The target is dihydroorotate dehydrogenase from Pseudomonadota.

Target sequence: MIFKIVPRPEWEAQSGDYHGSAHDRADGFLHFSTAAQLPETLRLYYAGQDDLMLVAVEADALGAALKWERSQSRAEDFPHLYAPLSCDAMKWARPLLRKPDGSFDIPL

Starting nanobody, numbered sequentially along the chain: QLQLVESGGGLVQAGGSMRLSCAASGSFSGLRTGWHRQAPGKQRELVAAINPGGTYYDDSVKGRFTISRDNTKNTVYLQMNSLKVEDTAVYYCARKYDSADIGFYWGQGTQVTVSS

This is the structural model for those sequences.
């Protein structure tokens, strides 16, 4: 299972395949995270954002367009999808809510 | 390590033009480089980006703004035409840490103010 963080309005506005955020489109691939990668990704890049969805995706359903690529700054490989995300690959979408300390309660 | 310094900002009347420059202390290395902006009370937003695969523009600036890169000078430019009051913001130059990350090196920002 791999996961995508998506703003709720953007998630709810899509019909059919999801083509990615502005940053995904600017990079030319969709950014994903493993479960272990989510806490730091949320802390570094989403700290000031609310109304987010966590979308769980079956990696085996994505085929050869899914590539694991090295981030030097994070010192680990990240899953990148070089295609639109098919709705058939999506397993669930859950709200990312905050804990009392302000960090995200990751609904795994 | 990588330093980004923006210049060219200032005050301009609506309908006018302005060119921003971003000088880097090192090579862009074929990595995505671009401009974000932050208006008062708003979140920082991606405006334009350039990488070897092409260019990206936010819909609000498409047709008015042009991003370009001079790798021999380690400089990225944003040509802004037909400026609107809504374009008023601090403009930040950004380069990705590497091709795989969603994190950036950021400049200090340059103010662009569009008066009516």
């Amino acid at each position: 299972m791999i996961f995508k963080i998506v703003p709720r309005p953007e998630w709810e506005a899509q019909s059919g395949d999801y083509h990615g955020s502005a940053h995904d489109r600017a990079d030319g691939f969709l950014h994903f995270s493993t479960a272990a990668q989510l806490p730091e990704t949320l802390r570094l890049y989403y700290a000031g954002q609310d109304d987010l969805m966590l979308v769980a995706v079956e990696a085996d359903a994505l085929g050869a367009a899914l590539k694991w690529e090295r981030s030097q700054s994070r010192a680990e490989d990240f899953p990148h999808l070089y295609a639109p995300l098919s709705c058939d690959a999506m397993k669930w979408a859950r709200p990312l809510l905050r804990k009392p300390d302000g960090s995200f309660d990751i609904p795994l | 390590q990588l330093q980004l310094v923006e210049s060219g900002g200032g005050l301009v009347q609506a309908g006018g033009s302005m060119r921003l420059s971003c000088a880097a202390s090192g090579s862009f290395s074929g990595l995505r480089t671009g401009w974000h902006r932050q208006a008062p009370g708003k979140q920082r937003e991606l405006v334009a980006a350039i990488n070897p695969g092409g260019t990206y523009y936010d819909d609000s600036v498409k047709g008015r703004f042009t991003i370009s890169r001079d790798n021999t000078k380690n400089t990225v430019y944003l040509q802004m035409n037909s400026l609107k009051v809504e374009d008023t913001a601090v403009y930040y130059c950004a380069r990705k840490y590497d091709s795989a990350d969603i994190g950036f090196y950021w400049g200090q920002g340059t103010q662009v103010t569009v008066s009516s």

Every structure and outcome here reflects a computational prediction of the interface, not a laboratory measurement.

## Variant 1: Phe104 to Thr

Modelled in complex with the target, the Phe104 to Thr variant appears to bind far more weakly than the starting design, which remains the incumbent. In the binder's CDR3 loop, Phe104 rests against target His23, whereas the variant has no reliable placement. The short threonine probably cannot replace the broad face of an aromatic ring.

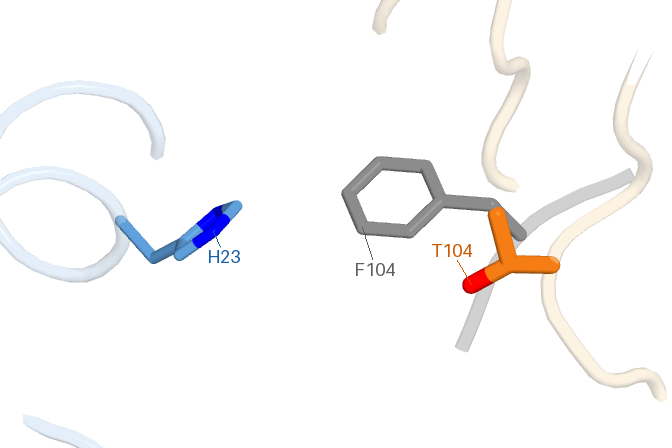
Phe104 (gray) to Thr (orange), overlaid on the incumbent's pose, with target His23 in blue. Throughout, dashed lines are the polar contacts of just the one model drawn; some don't hold up in repeat predictions, and the text doesn't count them.

## Variant 2: Asp101 to His

Predicted binding with Asp101 to His holds about level, and the incumbent stays. This CDR3 aspartate hydrogen-bonds to target Tyr45, Ser71 and Ser73. Histidine keeps the Tyr45 bond and lies against Tyr45 and Arg74, so the new packing may offset the lost serine bonds.

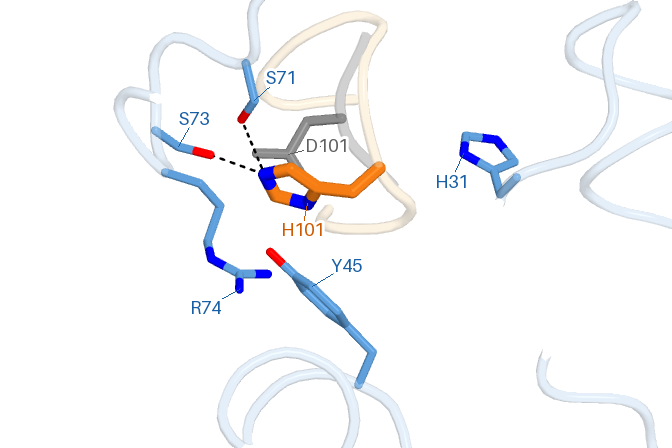
Asp101 to His, with target Tyr45, Ser71, Ser73 and Arg74.

## Variant 3: Tyr56 to His

The Tyr56 to His variant is expected to bind less tightly than the incumbent. Tyr56, in CDR2, covers Ala22 and Ala26 on a target helix, and with histidine the binding mode becomes uncertain. A smaller, more polar ring is plausibly a poorer partner for these methyl groups.

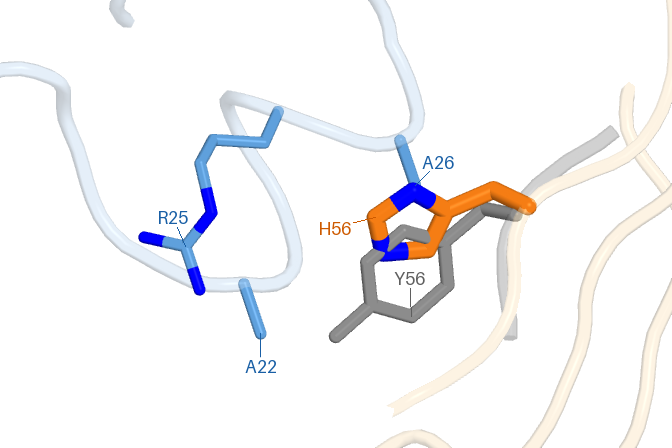
Tyr56 to His, beside target Ala22, Arg25 and Ala26.

## Variant 4: Arg32 to Thr and Tyr56 to Leu

Together, Arg32 to Thr and Tyr56 to Leu greatly reduce computed affinity. Arg32, in CDR1, forms a salt bridge with target Asp27, hydrogen-bonds to the side chain and backbone of His23, and touches Ala26. Threonine lacks its charge and reach, while leucine removes the ring at binder position 56. No dependable complex emerges, and the two effects cannot be separated.

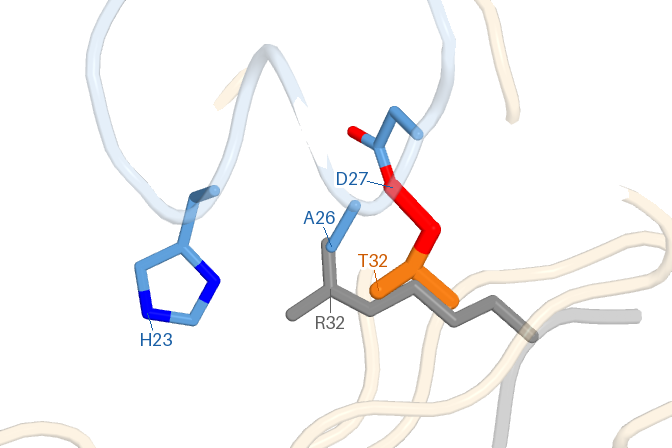
Arg32 to Thr, with target His23, Ala26 and Asp27.

## Variant 5: Arg32 to Asp

According to the prediction, Arg32 to Asp makes the binder far worse at holding the target. The variant finds no settled position. The likely cause is that it gives up arginine's bonds to target His23 and Asp27 and brings a negative charge toward the acidic Asp27.

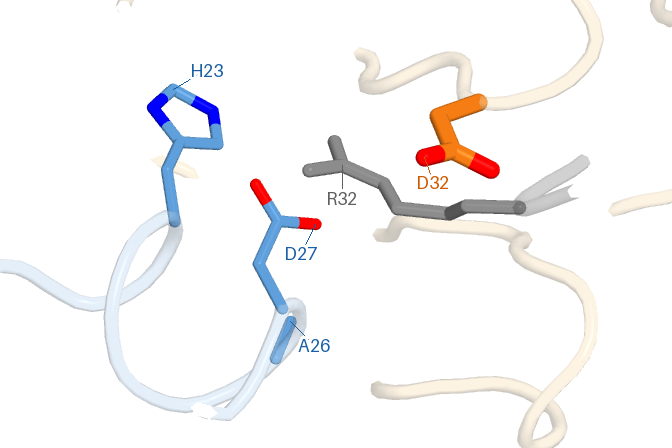
Arg32 to Asp, near target His23, Ala26 and Asp27.

## Variant 6: Lys96 to Ser and Ser99 to Thr

The variant combining Lys96 to Ser and Ser99 to Thr is modelled as a much weaker binder. In the incumbent's CDR3, Lys96 also forms a salt bridge with target Asp27, while Ser99 only grazes target Phe29. Losing the lysine seems the likelier cause, but the variant cannot be placed reliably and neither mutation is isolated.

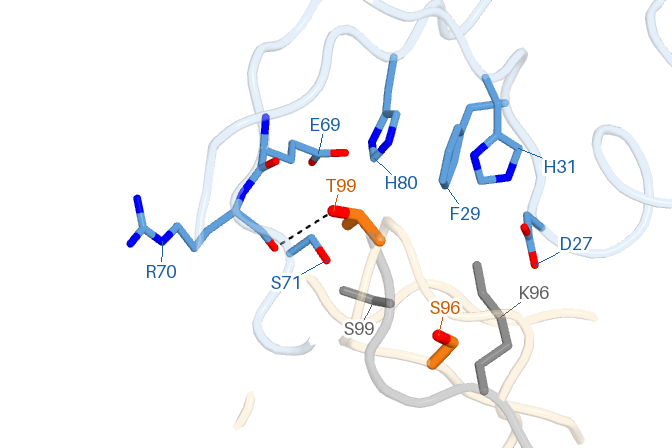
Lys96 to Ser and Ser99 to Thr, with target residues including Asp27, Phe29 and Ser71.

## Variant 7: Ile102 to Arg

Predicted binding with Ile102 to Arg improves, and this variant becomes the incumbent. The CDR3 isoleucine sits against target His31, Tyr45 and Tyr46, whereas arginine reaches His23 and hydrogen-bonds to Tyr46. That polar bond may explain the gain, although other contacts change too. Binder Ala49 and Asn51 gain packing against target Ala26 and Asp27, respectively. Binder Leu46 leaves target Ala22 and His23, and binder Ala100 loses its backbone bond to target His80.

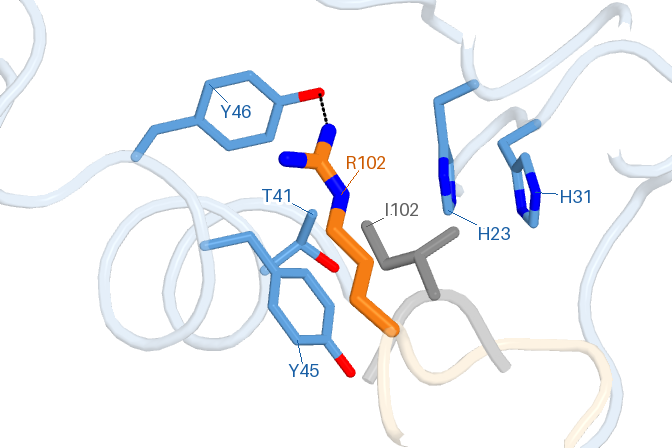
Ile102 to Arg, among target His23, His31, Tyr45 and Tyr46.

## Variant 8: Arg32 to Glu and Lys96 to Ser

With Arg32 to Glu and Lys96 to Ser, the complex is expected to be far less tight than the new incumbent's. Both original side chains pair with target Asp27, and without them no clear pose is found. Reversing one charge and removing the other probably leaves that aspartate unpaired and facing repulsion, though each mutation's share is unknown.

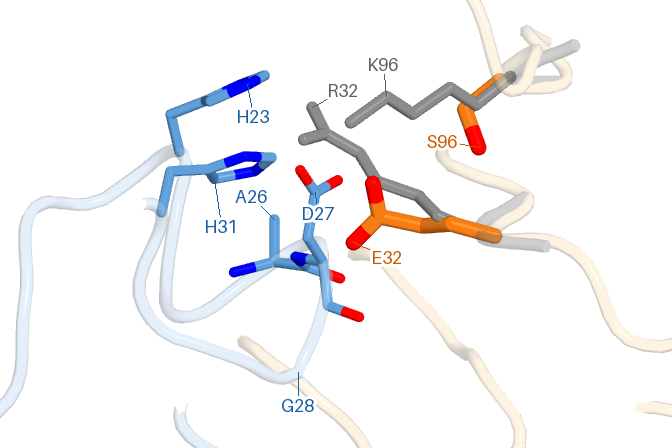
Arg32 to Glu and Lys96 to Ser, overlaid on the incumbent's pose near target His23, Ala26 and Asp27.

## Variant 9: Asp101 to Ile

Asp101 to Ile is roughly neutral for computed affinity and is not carried forward. The incumbent's aspartate hydrogen-bonds to target Ser73, while isoleucine instead meets the rings of Tyr45 and Phe78. Binder Leu46 also regains target Ala22. As with histidine, packing appears able to stand in for polar bonding at position 101.

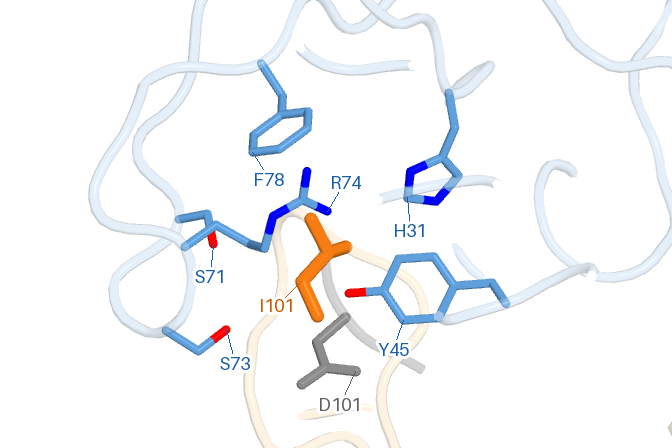
Asp101 to Ile, with target Tyr45, Ser73 and Phe78.

## Variant 10: Lys96 to Asn

The prediction is that Lys96 to Asn leaves the binder much less able to hold the target. Shorter and neutral, asparagine cannot form lysine's salt bridge with target Asp27, and the binder's placement becomes doubtful. Because Arg32 is still present, this single mutation suggests that one positive partner for the aspartate is not enough.

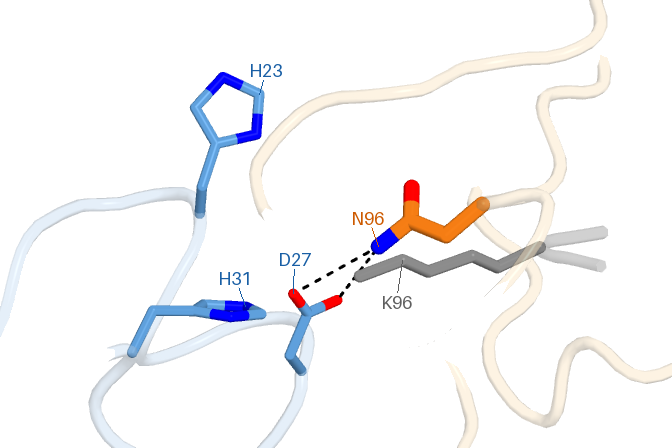
Lys96 to Asn, beside target His23, Asp27 and His31.

## Variant 11: Ala49 to Met

In the modelled complex, the Ala49 to Met variant appears to be a far weaker binder. Ala49, in CDR2, lies directly against target Ala26 in the incumbent. Methionine yields no convincing arrangement, perhaps because a space suited to a methyl group cannot take a long side chain.

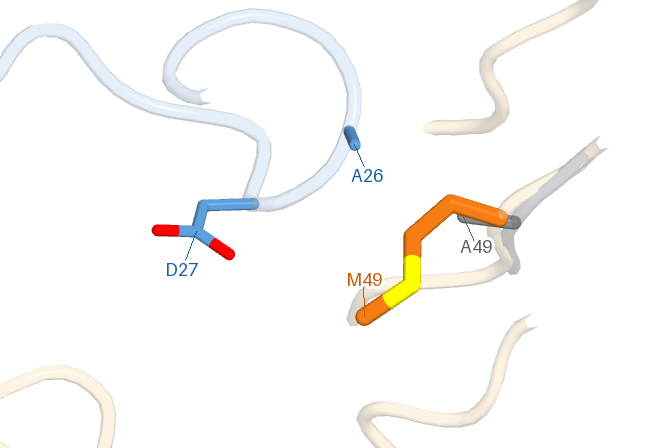
Ala49 to Met, overlaid on the incumbent's pose, with target Ala26 and Asp27.

## Variant 12: Tyr56 to Leu

Predicted binding with Tyr56 to Leu worsens sharply. The incumbent's tyrosine spans target Ala22, Arg25 and Ala26, and leucine, now tested alone, gives no well-defined complex. Taken with the histidine result, this suggests that the helix favors a large, flat ring over either a small polar ring or a branched hydrocarbon.

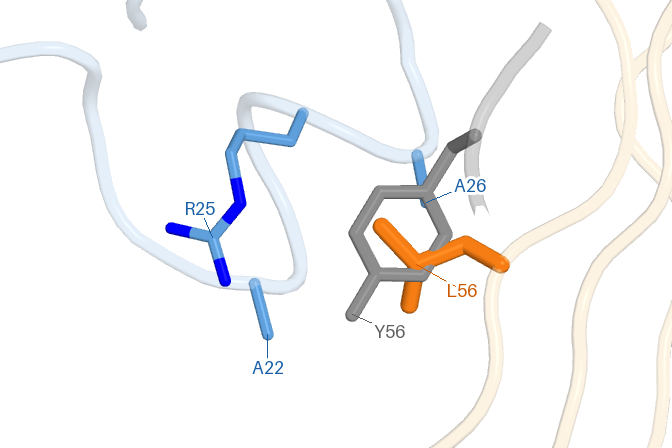
Tyr56 to Leu, with target Ala22, Arg25 and Ala26.

## Variant 13: Asp101 to Met and Arg102 to Gln

The variant with Asp101 to Met and Arg102 to Gln is expected to bind far more tightly than the incumbent, and replaces it. Met101 trades a hydrogen bond to target Ser73 for packing against Tyr45, Ser71, Arg74 and Phe78. Gln102 keeps the bond to target Tyr46 and moves from His23 to His31 and Tyr45.

Elsewhere, binder Leu46 returns to target Ala22 and His23, and binder Tyr97 meets target Ser73, while binder Ala49 and Asn51 give up the packing gained earlier. Flexible methionine and polar glutamine may jointly fit the surface around target Tyr45 better, but neither can be credited alone.

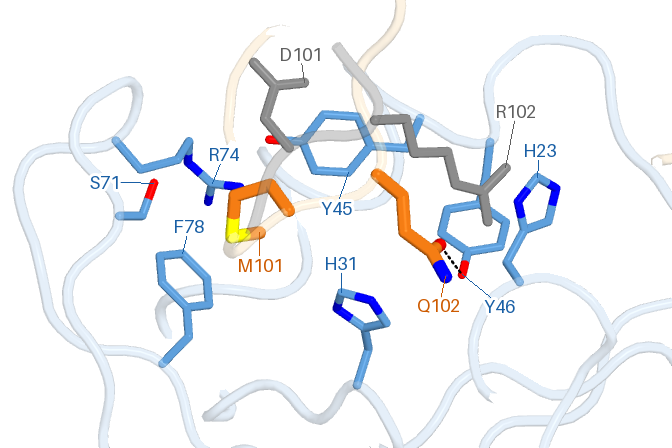
Asp101 to Met and Arg102 to Gln, among target His31, Tyr45, Tyr46, Arg74 and Phe78.

## Variant 14: Tyr97 to Phe

Tyr97 to Phe causes a large drop in computed affinity relative to the new incumbent. This CDR3 tyrosine leans on target Ser73, but phenylalanine makes no lasting contact. The binder shifts, its Ala100 and Met101 lose target Ser71, and Ala100 loses its restored bond to target His80. The hydroxyl may help position the loop, although tyrosine's own contacts do not explain so large an effect.

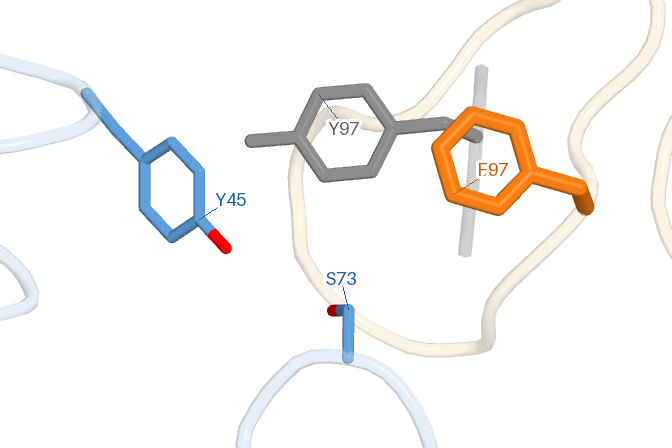
Tyr97 to Phe, near target Tyr45 and Ser73.

## Variant 15: Asp98 to Asn

According to the prediction, Asp98 to Asn greatly weakens the binder's hold on the target. Asp98, in CDR3, hydrogen-bonds to a target loop through the side chains of Ser71 and Ser73 and the backbone of Gln72 and Ser73. Asparagine merely brushes Gln72 and Ser73, the pose moves, and binder Tyr97 and Ala100 lose their packing against that loop. Since the size barely changes, the network probably depends on a charged carboxylate accepting hydrogen bonds.

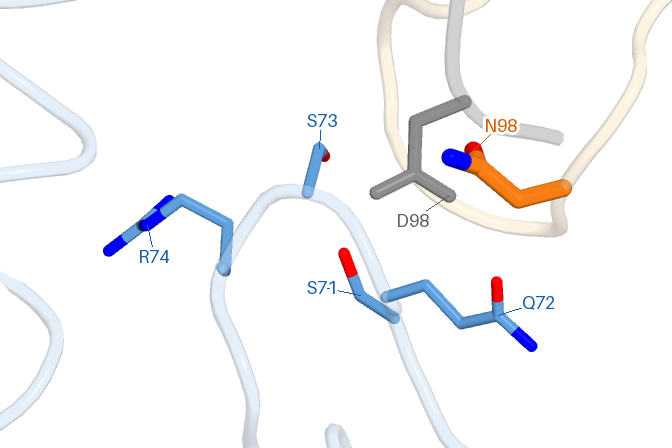
Asp98 to Asn, with target Ser71, Gln72, Ser73 and Arg74.

## Variant 16: Arg32 to Glu and Gln102 to Tyr

Modelled with the target, the variant carrying Arg32 to Glu and Gln102 to Tyr seems a much weaker binder. Glutamate cannot keep arginine's salt bridge to target Asp27, and tyrosine adds bulk where glutamine fits against target His31, Tyr45 and Tyr46. The resulting geometry is uncertain. Charge reversal could suffice, as Arg32 to Asp suggests, so little can be concluded about Tyr102.

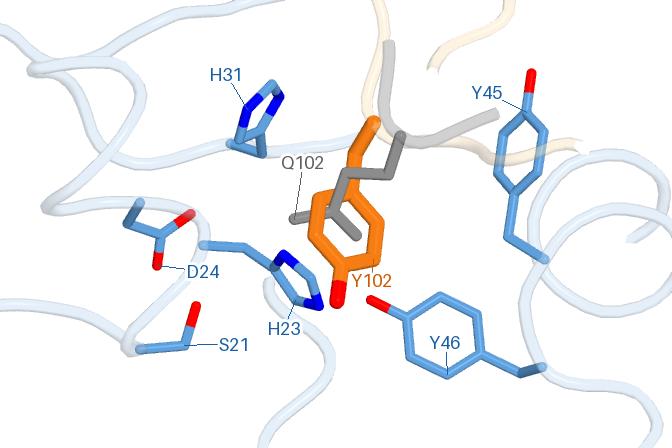
Gln102 to Tyr, with target His23, His31, Tyr45 and Tyr46.

## Variant 17: Asp98 to Ile

Predicted binding with Asp98 to Ile falls steeply. Isoleucine's side chain can make none of aspartate's hydrogen bonds to target Ser71, Gln72 and Ser73, and no trustworthy pose results. Like the asparagine variant, it points to a need for the carboxylate here.

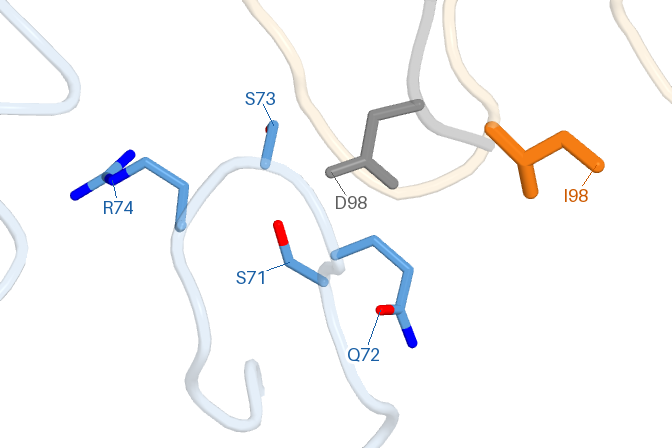
Asp98 to Ile, overlaid on the incumbent's pose beside target Ser71, Gln72, Ser73 and Arg74.

## Variant 18: Ala100 to Ser and Gln102 to Gly

With Ala100 to Ser and Gln102 to Gly, the complex is expected to be less tight than the incumbent's. Ala100, in CDR3, touches target Ser71 and bonds through its backbone to His80, whereas serine bonds to Tyr45 instead. Glycine only skims target Tyr45, losing glutamine's His31 contact and Tyr46 bond. The binder also shifts, and its Arg32 loses a hydrogen bond to target His23. Either mutation could be responsible.

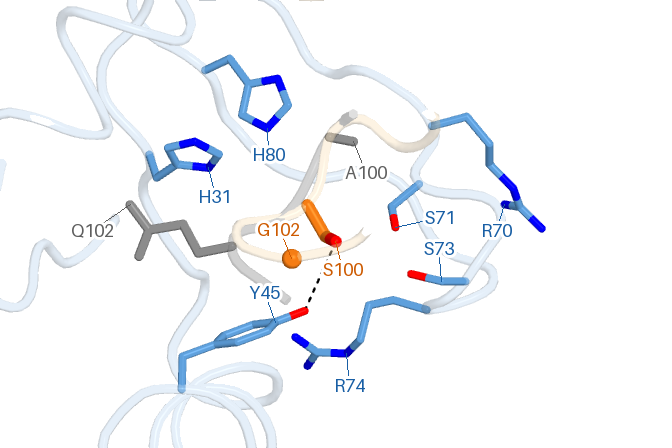
Ala100 to Ser and Gln102 to Gly, with target His31, Tyr45, Ser71 and His80.

## The best design and what the target favors

Variant 13 ranks best overall, with a confidently modelled interface and far better predicted binding than the start. It differs from the starting design by Asp101 to Met and Ile102 to Gln.

Final sequence: QLQLVESGGGLVQAGGSMRLSCAASGSFSGLRTGWHRQAPGKQRELVAAINPGGTYYDDSVKGRFTISRDNTKNTVYLQMNSLKVEDTAVYYCARKYDSAMQGFYWGQGTQVTVSS

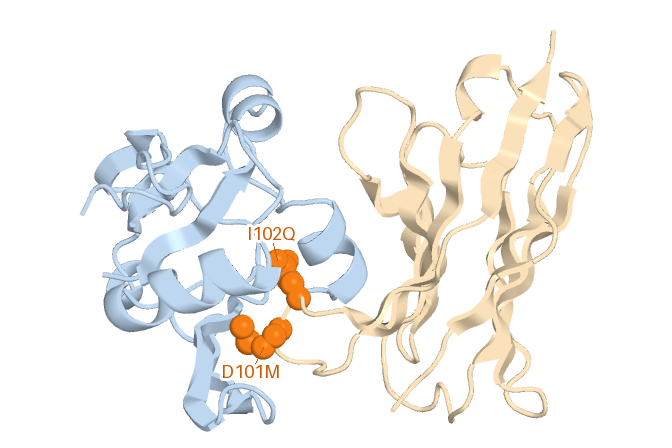
The final complex, with the target in pale blue, the binder in pale orange, and its Met101 and Gln102 side chains as orange spheres.

At the target helix, the predictions favor long, positive side chains at binder positions 32 and 96, both paired with target Asp27. They also favor aromatic cover, with binder Tyr56 across target Ala22, Arg25 and Ala26, and binder Phe104 against target His23, which the binder's framework residues His36 and Leu46 also touch.

At the target loop from Ser71 to Ser73, they favor the carboxylate of binder Asp98, with Tyr97 beside it. Around target Tyr45, the best pair tested is binder Met101 with Gln102. Position 101 tolerates varied chemistry, while position 102 appears to benefit from a side chain that hydrogen-bonds to target Tyr46.

The predictions disfavor losing either positive charge, adding bulk at binder position 49, replacing the large rings at 56 and 104 with smaller groups, and combining Ser100 with Gly102. They also caution against seemingly conservative mutations at 97 and 98, where Tyr to Phe and Asp to Asn each carry a large computed cost.